# Shaping a nanobody against ferredoxin

The target is ferredoxin, a small iron–sulfur protein that carries electrons.

Target sequence: MKIIHSVEKCIGCGLCASICPDFWEMEDNDNKAHLKGQKSETEEEKEIIEESCAKEAAESCPVQAIEIL

Starting nanobody: QVQLVEYGGGSVQAGGYLRLSCVASGSDGPYIYMGWYRQAPGKERELVASILSNGRIYYADSVKGRFTISRDNAKNTVYLQMNSLKPEDTAVYYCAAVPEEDPGYLYWGQGTQVTVSS

Structure prediction before any mutation:
């Protein structure tokens, strides 16, 4: 399964990084959340085996920037 | 041009309580996101609590069980009831919100100081 994170939609609220620090971190350069180790300006993807905290992060995002496929 | 103004900050002794409020103006709402953040001296700003328009609530572990977020949609106001305050809760508290009609932007208040003495 795959996490899709729209950095373009991200407003920098920090909720996903607080809920799921295993997958998301806040980046100082753009004040947005990114999948750890990634710095795309548009869209990021990560293959995962289990949803873990990512499901809660996706459901909690106020701008629906996170999908799990 | 949403503006957020925080009220209710001040100084209290450890074990005390404060109630913060944040009034949003410039948009009649609804607000899809309202949240409280804090920044202590020498630390990064952190999310304390948030409430979505769908009723979903988040609390940071450091405040869970002591702080309660709530909102009054008729007044476009979000509240933070802070109980059992600790010196570690000392910070500038900021309100932030996202209006449904302009969901691409997170608006911030100017902040209110909370000081908890031991």

The site on the target centres on loop residues Cys10 to Gly14, Pro62 and Val63. Flanking helices add nonpolar Leu15 and Ile19, polar Ser18 and Ser60, and charged residues including Lys9 and Glu59. Numbering is sequential along each chain and follows no antibody scheme.

Each candidate makes one or two swaps in the binder and is compared with the incumbent, the best design so far. Every structure, gain, loss and tie described here is a computational estimate, not a measurement.

## 1. What happens to predicted binding when the binder carries Ile32Phe + Gly104Arg?

Binding probably deteriorates sharply. Ile32 in CDR1 only grazes target Pro62, as Gly104 in CDR3 does target Ile11. After the swaps, the binder cannot be placed reliably on the target. Added bulk at the rim may be responsible, but neither swap can be singled out. The starting design remains the incumbent.

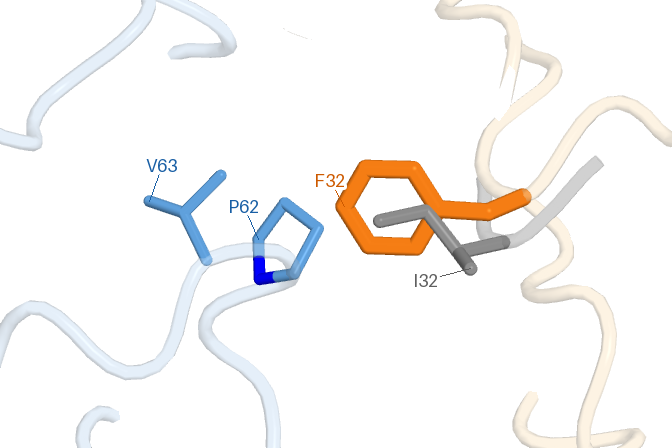
Ile32Phe is shown near target Pro62 and Val63, with the old side chain gray, the new one orange and target residues blue. The close-ups each come from a single predicted structure, whose polar contacts are dashed; a bond that most other predictions lack is treated as absent in the text.

## 2. Is Tyr33Lys expected to increase affinity for the target?

No; a large decrease is expected, and the swap is dropped. Tyr33 in CDR1 rests against target Cys13 and Pro62, whereas the lysine version finds no dependable binding position. A flexible, charged chain is probably a poor substitute for a ring on this nonpolar patch.

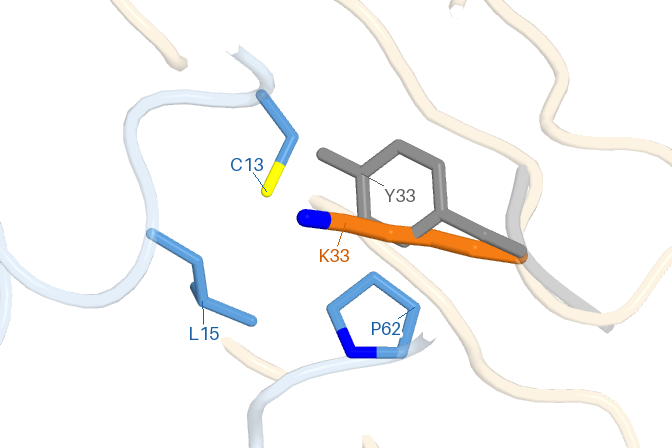
Tyr33Lys is overlaid on the incumbent's pose beside target Cys13, Leu15 and Pro62.

## 3. Does Leu52Phe + Arg56Ser strengthen the binder's modelled hold?

No, predicted binding gets much weaker, so the incumbent stays. In CDR2, Leu52 lies against target Ser60 and Pro62, while Arg56 contacts target Ser60 and forms a salt bridge with target Glu59. The candidate's placement is uncertain. Serine cannot supply that charge pairing, and phenylalanine may crowd the leucine's space.

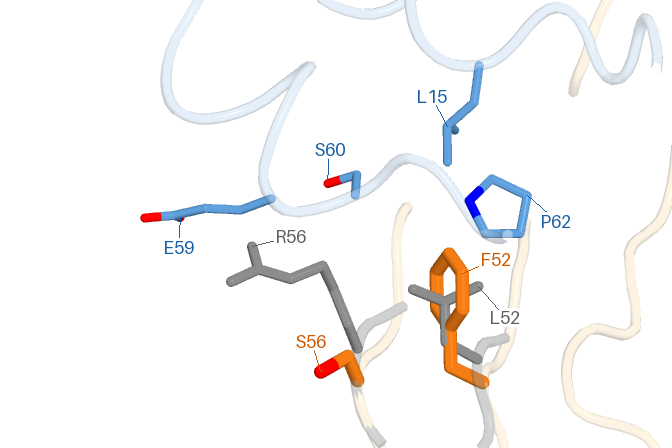
Leu52Phe + Arg56Ser appears with target Leu15, Glu59, Ser60 and Pro62.

## 4. In the computational model, does Tyr58Met + Pro103Arg tighten or loosen the complex?

It loosens the modelled complex greatly and is discarded. Tyr58 in CDR2 covers target Leu15, Ser18 and Ile19, and Pro103 in CDR3 brushes target Ile11 and Val63. No trustworthy arrangement emerges afterwards. Losing either the broad ring or proline's stiffness could matter.

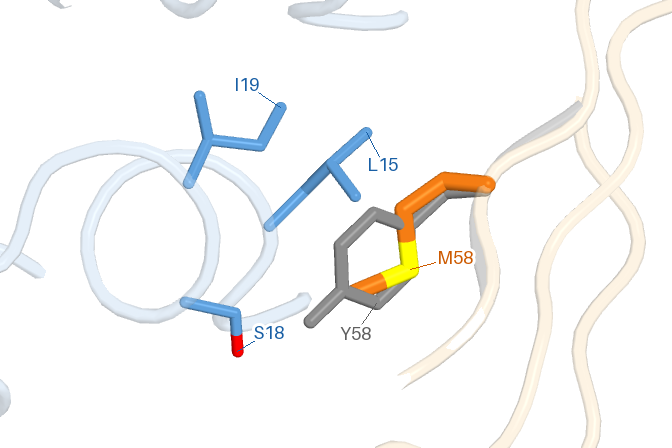
Tyr58Met is overlaid on the incumbent's pose beside target Leu15, Ser18 and Ile19.

## 5. How would Tyr33Ser + Leu52Pro change the binder's predicted engagement?

It weakens predicted engagement severely, and neither swap is kept. Both original residues meet target Pro62, and without them the model settles on no clear placement. Serine is probably too small to replace the ring, while proline may distort CDR2.

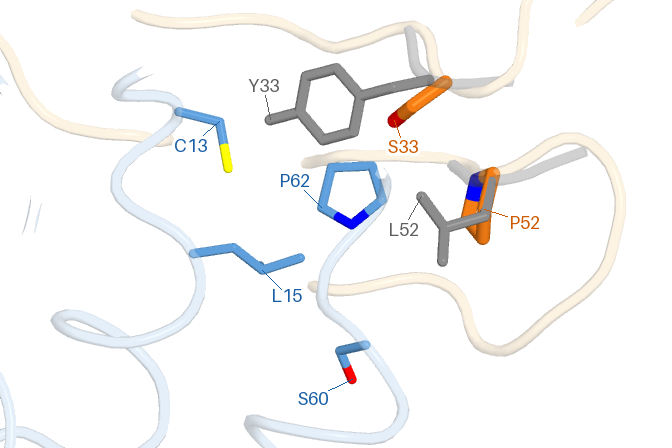
Tyr33Ser + Leu52Pro is laid onto the incumbent's pose with target Cys13, Leu15, Ser60 and Pro62.

## 6. What happens to predicted binding with Ile32Phe + Gly104Tyr?

Binding probably falls steeply, leaving the incumbent in place. Light contacts with target Pro62 and Ile11 give way to an uncertain complex. Ile32Phe is shared with candidate 1, making it a suspect, but both candidates also replace Gly104 with a large residue.

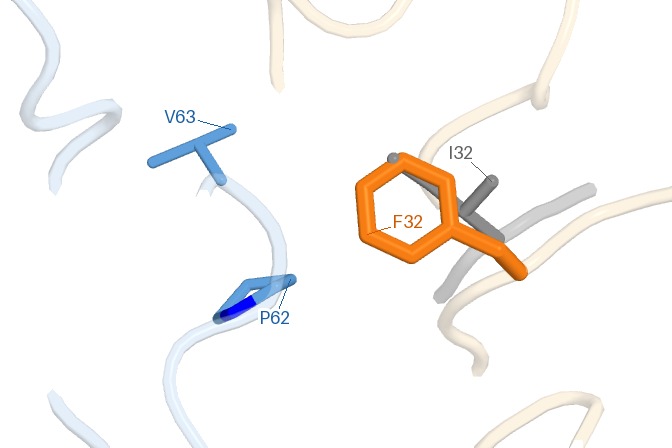
Ile32Phe is shown beside target Pro62 and Val63.

## 7. Is Leu52Phe + Pro103Tyr expected to raise affinity?

No; a large drop is expected, and the pair is set aside. Leu52 fits against target Ser60 and Pro62, and Pro103 skims target Ile11 and Val63. With aromatic rings at both positions, no reliable fit is found. Together with candidate 3, this hints at limited room around binder position 52, though neither isolates that swap.

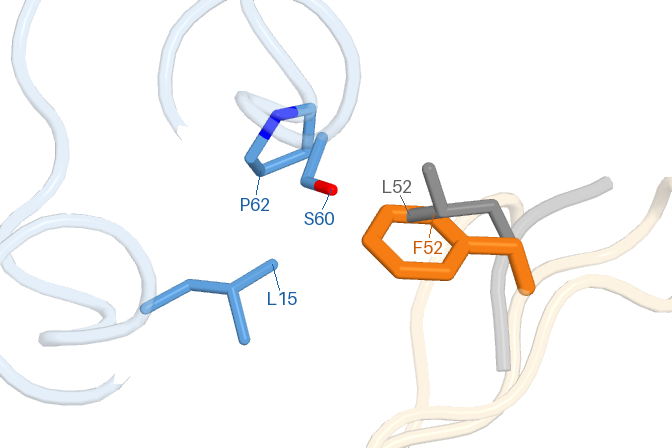
Leu52Phe is shown with target Leu15, Ser60 and Pro62.

## 8. Does Ile57Thr + Tyr58Asn strengthen the binder's predicted grip?

No, modelled binding gets weaker, and the incumbent stands. Binder position 57 makes no lasting target contact in either form. Asn58 keeps target Leu15 and hydrogen-bonds to target Ser18, but gives up target Ile19. Nearby, Leu52 loses its packing against target Pro62, as does Arg56 against target Glu59 and Ser60. The new hydrogen bond apparently cannot repay looser packing across CDR2.

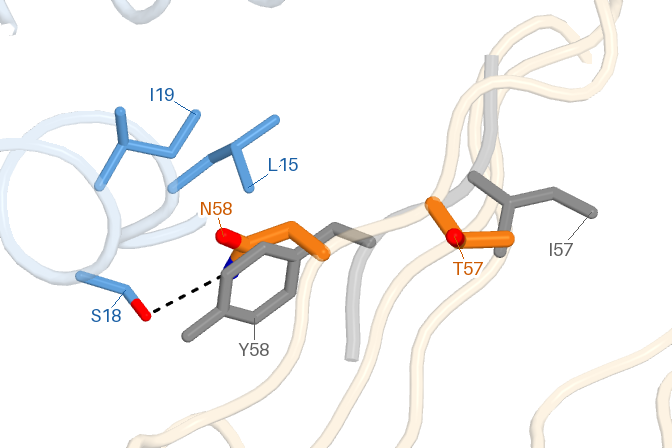
Ile57Thr + Tyr58Asn appears with target Leu15, Ser18 and Ile19.

## 9. Does Tyr33Leu + Leu106Ala tighten or loosen the modelled complex?

It loosens the computed complex considerably and is not retained. Tyr33 and CDR3's Leu106 both press against target Cys13, and shrinking them leaves the binder's position unresolved. Both replacements are nonpolar, which suggests that size and shape matter here too.

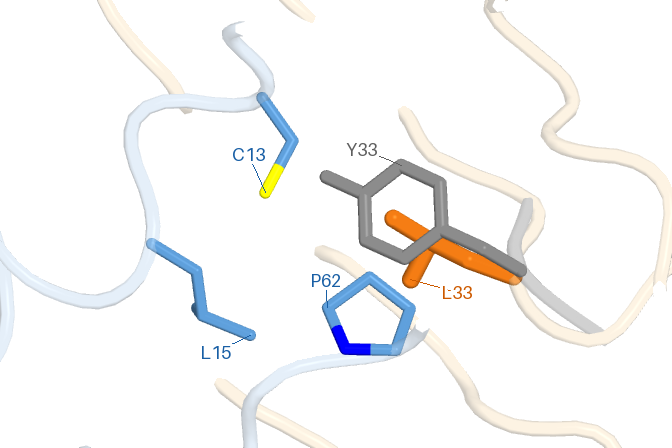
Tyr33Leu is overlaid on the incumbent's pose near target Cys13, Leu15 and Pro62.

## 10. How would Arg56Tyr change modelled engagement with the target?

It greatly weakens predicted engagement, so the starting design carries on. Arg56 lies along target Glu59 and Ser60, pairing with the glutamate's charge, while the tyrosine version has no convincing placement. This lone swap suggests that a large neutral side chain cannot stand in for the salt bridge.

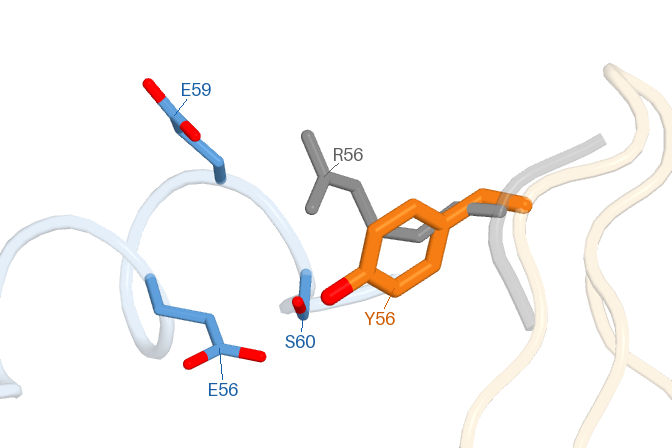
Binder swap Arg56Tyr is laid onto the incumbent's pose beside target Glu56, Glu59 and Ser60.

## 11. What happens to computed binding when the binder carries Tyr58Thr + Gly104Phe?

Binding probably deteriorates, and both swaps are dropped. Thr58 retains target Leu15 and Ile19 but loses target Ser18, which the binder's framework Leu47 now reaches. Phe104, like glycine, only grazes target Ile11. The smaller surface at position 58 is a plausible cause, with the new ring adding little contact in return.

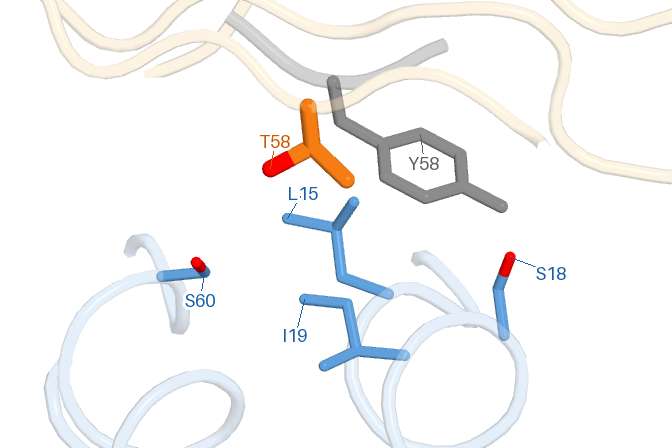
Tyr58Thr is shown with target Leu15, Ser18, Ile19 and Ser60.

## 12. Is Val98Phe expected to increase affinity?

Yes, an increase is expected, and this candidate becomes the incumbent. Val98 in CDR3 meets target Ile11, whereas Phe98 spans target Ile11 and Val63. Elsewhere, Ile32 settles against target Pro62 and Leu52 loses target Ser60. The larger ring probably covers hydrophobic surface that valine leaves open.

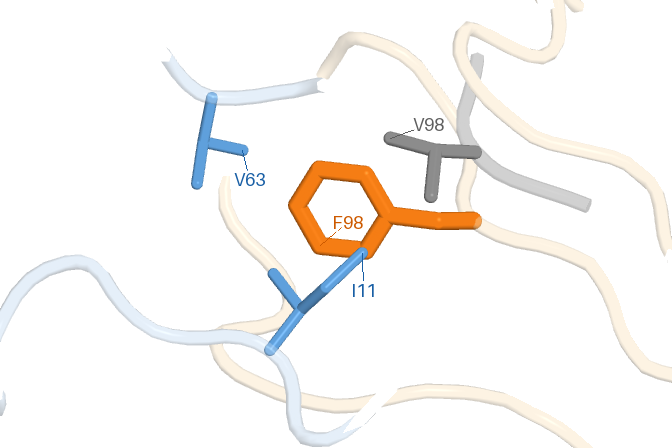
Val98Phe is shown with target Ile11 and Val63.

## 13. Does Ile32Phe + Leu52Thr strengthen the binder's computed hold?

No, predicted binding gets far weaker, and the Phe98 incumbent stays. Ile32 and Leu52 both rest on target Pro62, but neither replacement keeps a consistent target contact. Uncovering that proline probably contributes, although the blame cannot be divided between the swaps.

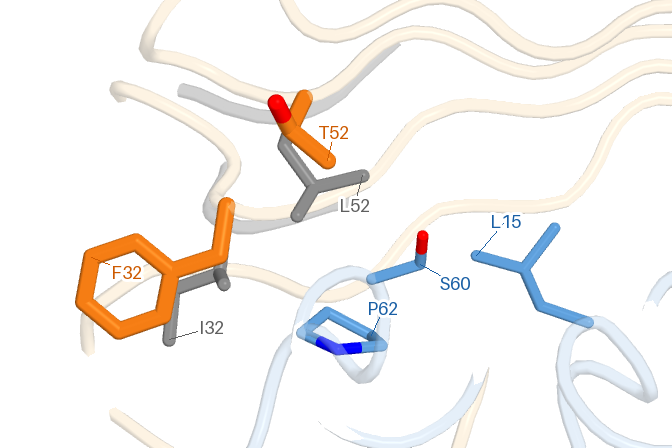
Ile32Phe + Leu52Thr appears with target Leu15, Ser60 and Pro62.

## 14. In the model, does Phe98Ile tighten or loosen the complex?

It loosens the modelled complex, so Phe98 is kept. Ile98 holds target Ile11 but trades target Val63 for Pro62. Ile32 loses its packing against that proline, and Leu52 regains target Ser60. Both valine and isoleucine thus trail phenylalanine, supporting the idea that reaching target Val63 is valuable.

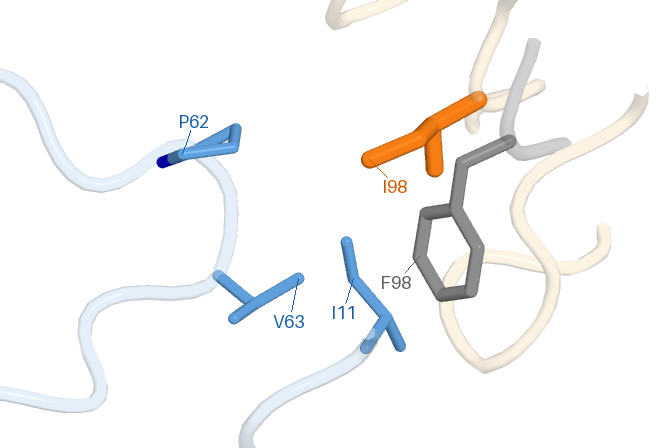
Phe98Ile is shown with target Ile11, Pro62 and Val63.

## 15. How would Tyr58Phe change the binder's predicted engagement?

It leaves predicted engagement about unchanged, and the incumbent keeps tyrosine. Phe58 covers the same target residues, Leu15, Ser18 and Ile19, so the ring seems to matter more than its hydroxyl. Leu52 regains target Ser60, and binder Glu44 comes near the like-charged target Asp28, with no evident net effect.

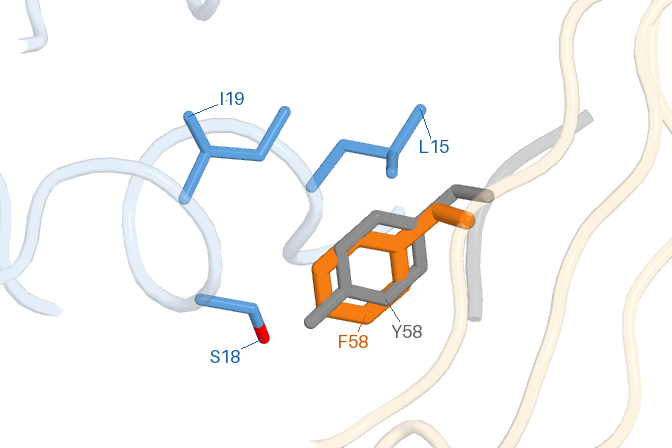
Tyr58Phe is shown beside target Leu15, Ser18 and Ile19.

## 16. What happens to modelled binding when the binder carries Tyr33Val?

Binding probably deteriorates badly, and the swap is discarded. In this incumbent, Tyr33 touches target Cys13, Leu15 and Pro62. With valine, the binder cannot be positioned with any certainty. A short, branched side chain probably cannot bridge those residues.

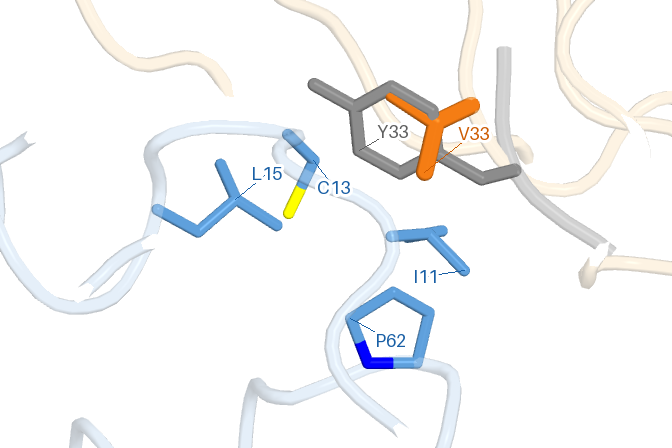
Tyr33Val appears with target Ile11, Cys13, Leu15 and Pro62.

## 17. Is Tyr33Phe + Gly104Pro expected to raise affinity?

Yes, a rise is expected, and both swaps join Phe98 in the incumbent. Phe33 keeps target Cys13, Leu15 and Pro62 and adds target Ile11. Where Gly104 only brushes target Cys10 and Ile11, Pro104 leans on target Lys9. Removing the hydroxyl may suit the nonpolar patch, and proline may steady CDR3, but neither swap earns the credit alone.

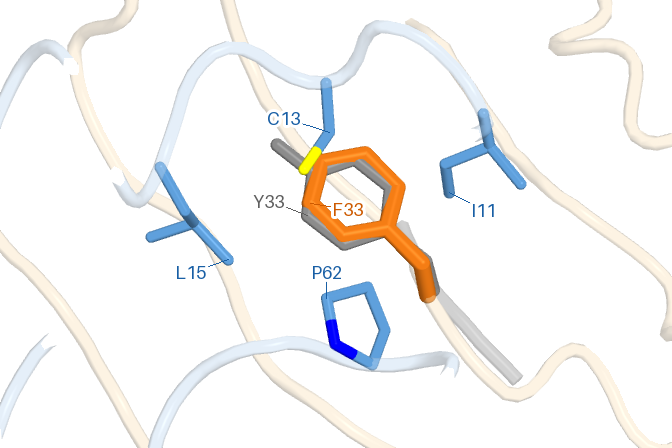
Tyr33Phe appears with target Ile11, Cys13, Leu15 and Pro62.

## 18. Does Ser50Asn + Tyr58Phe strengthen the binder's modelled grip?

No, predicted binding gets weaker, and the incumbent stands. In CDR2, Ser50 scarcely reaches target Leu15. Asn50 presses against it, while Phe33 loses that contact. Phe58 preserves tyrosine's contacts and is about neutral alone in candidate 15, so suspicion falls on Asn50, which may displace Phe33 from the leucine.

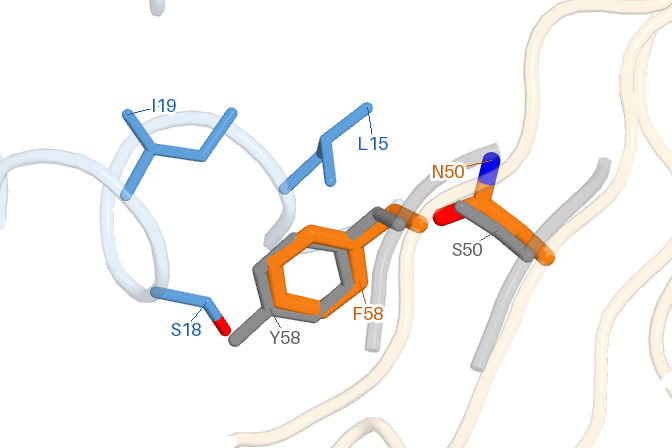
Ser50Asn + Tyr58Phe is shown with target Leu15, Ser18 and Ile19.

## 19. Does Pro30Ile + Tyr105Met tighten or loosen the computed complex?

It tightens the modelled complex and becomes the incumbent. Position 30 in CDR1 has no persistent target contact before or after, and position 105 in CDR3 only skims target Ile11 in both forms. The contacts do not explain this gain.

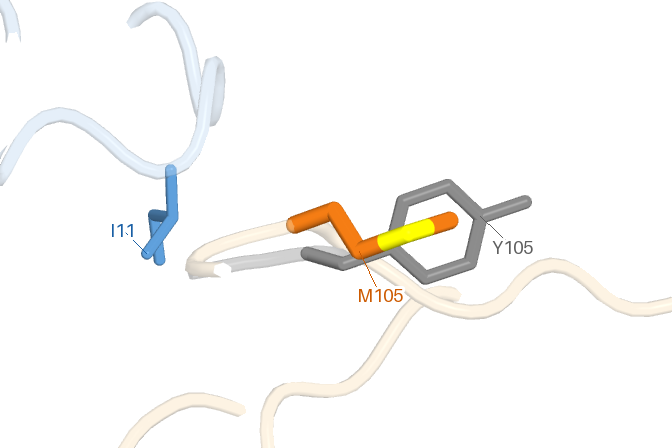
Tyr105Met is shown near target Ile11.

## The best design

Candidate 19 is the best overall, with predicted binding far better than the starting design's. It carries Pro30Ile + Tyr33Phe + Val98Phe + Gly104Pro + Tyr105Met, and its interface is modelled with confidence.

Final sequence: QVQLVEYGGGSVQAGGYLRLSCVASGSDGIYIFMGWYRQAPGKERELVASILSNGRIYYADSVKGRFTISRDNAKNTVYLQMNSLKPEDTAVYYCAAFPEEDPPMLYWGQGTQVTVSS

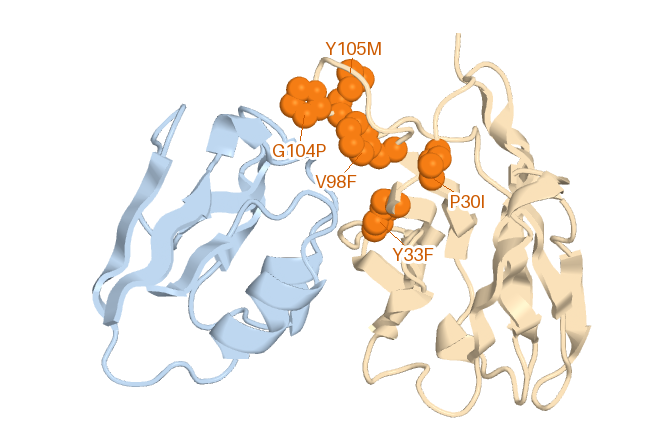
The whole final complex shows the target in pale blue and the binder in pale orange, with side chains that differ from the start as orange spheres.

## What this target wants from a binder

The predictions favor aromatic rings over the target's nonpolar surface. Binder Phe33 covers target Ile11, Cys13, Leu15 and Pro62, and Phe98 spans target Ile11 and Val63. At binder position 58, tyrosine or phenylalanine suits target Leu15, Ser18 and Ile19.

Around these rings, the favored design keeps Leu52 against target Pro62 and Leu106 against target Ile11 and Cys13. Positively charged Arg56 forms a salt bridge with target Glu59 and a hydrogen bond with target Ser60. In the framework, Tyr37 hydrogen-bonds to the backbone of target Cys13 and Leu47 meets target Leu15, though no candidate tests either. Pro104, which contacts target Lys9, is supported only as part of a paired swap, as are Ile30 and Met105.

The predictions argue against removing the binder's rings at 33, 58 and 98 or its charge at 56. Less certainly, because the evidence comes from pairs, they also disfavor phenylalanine at 32, asparagine at 50 and replacing Leu52 or Pro103.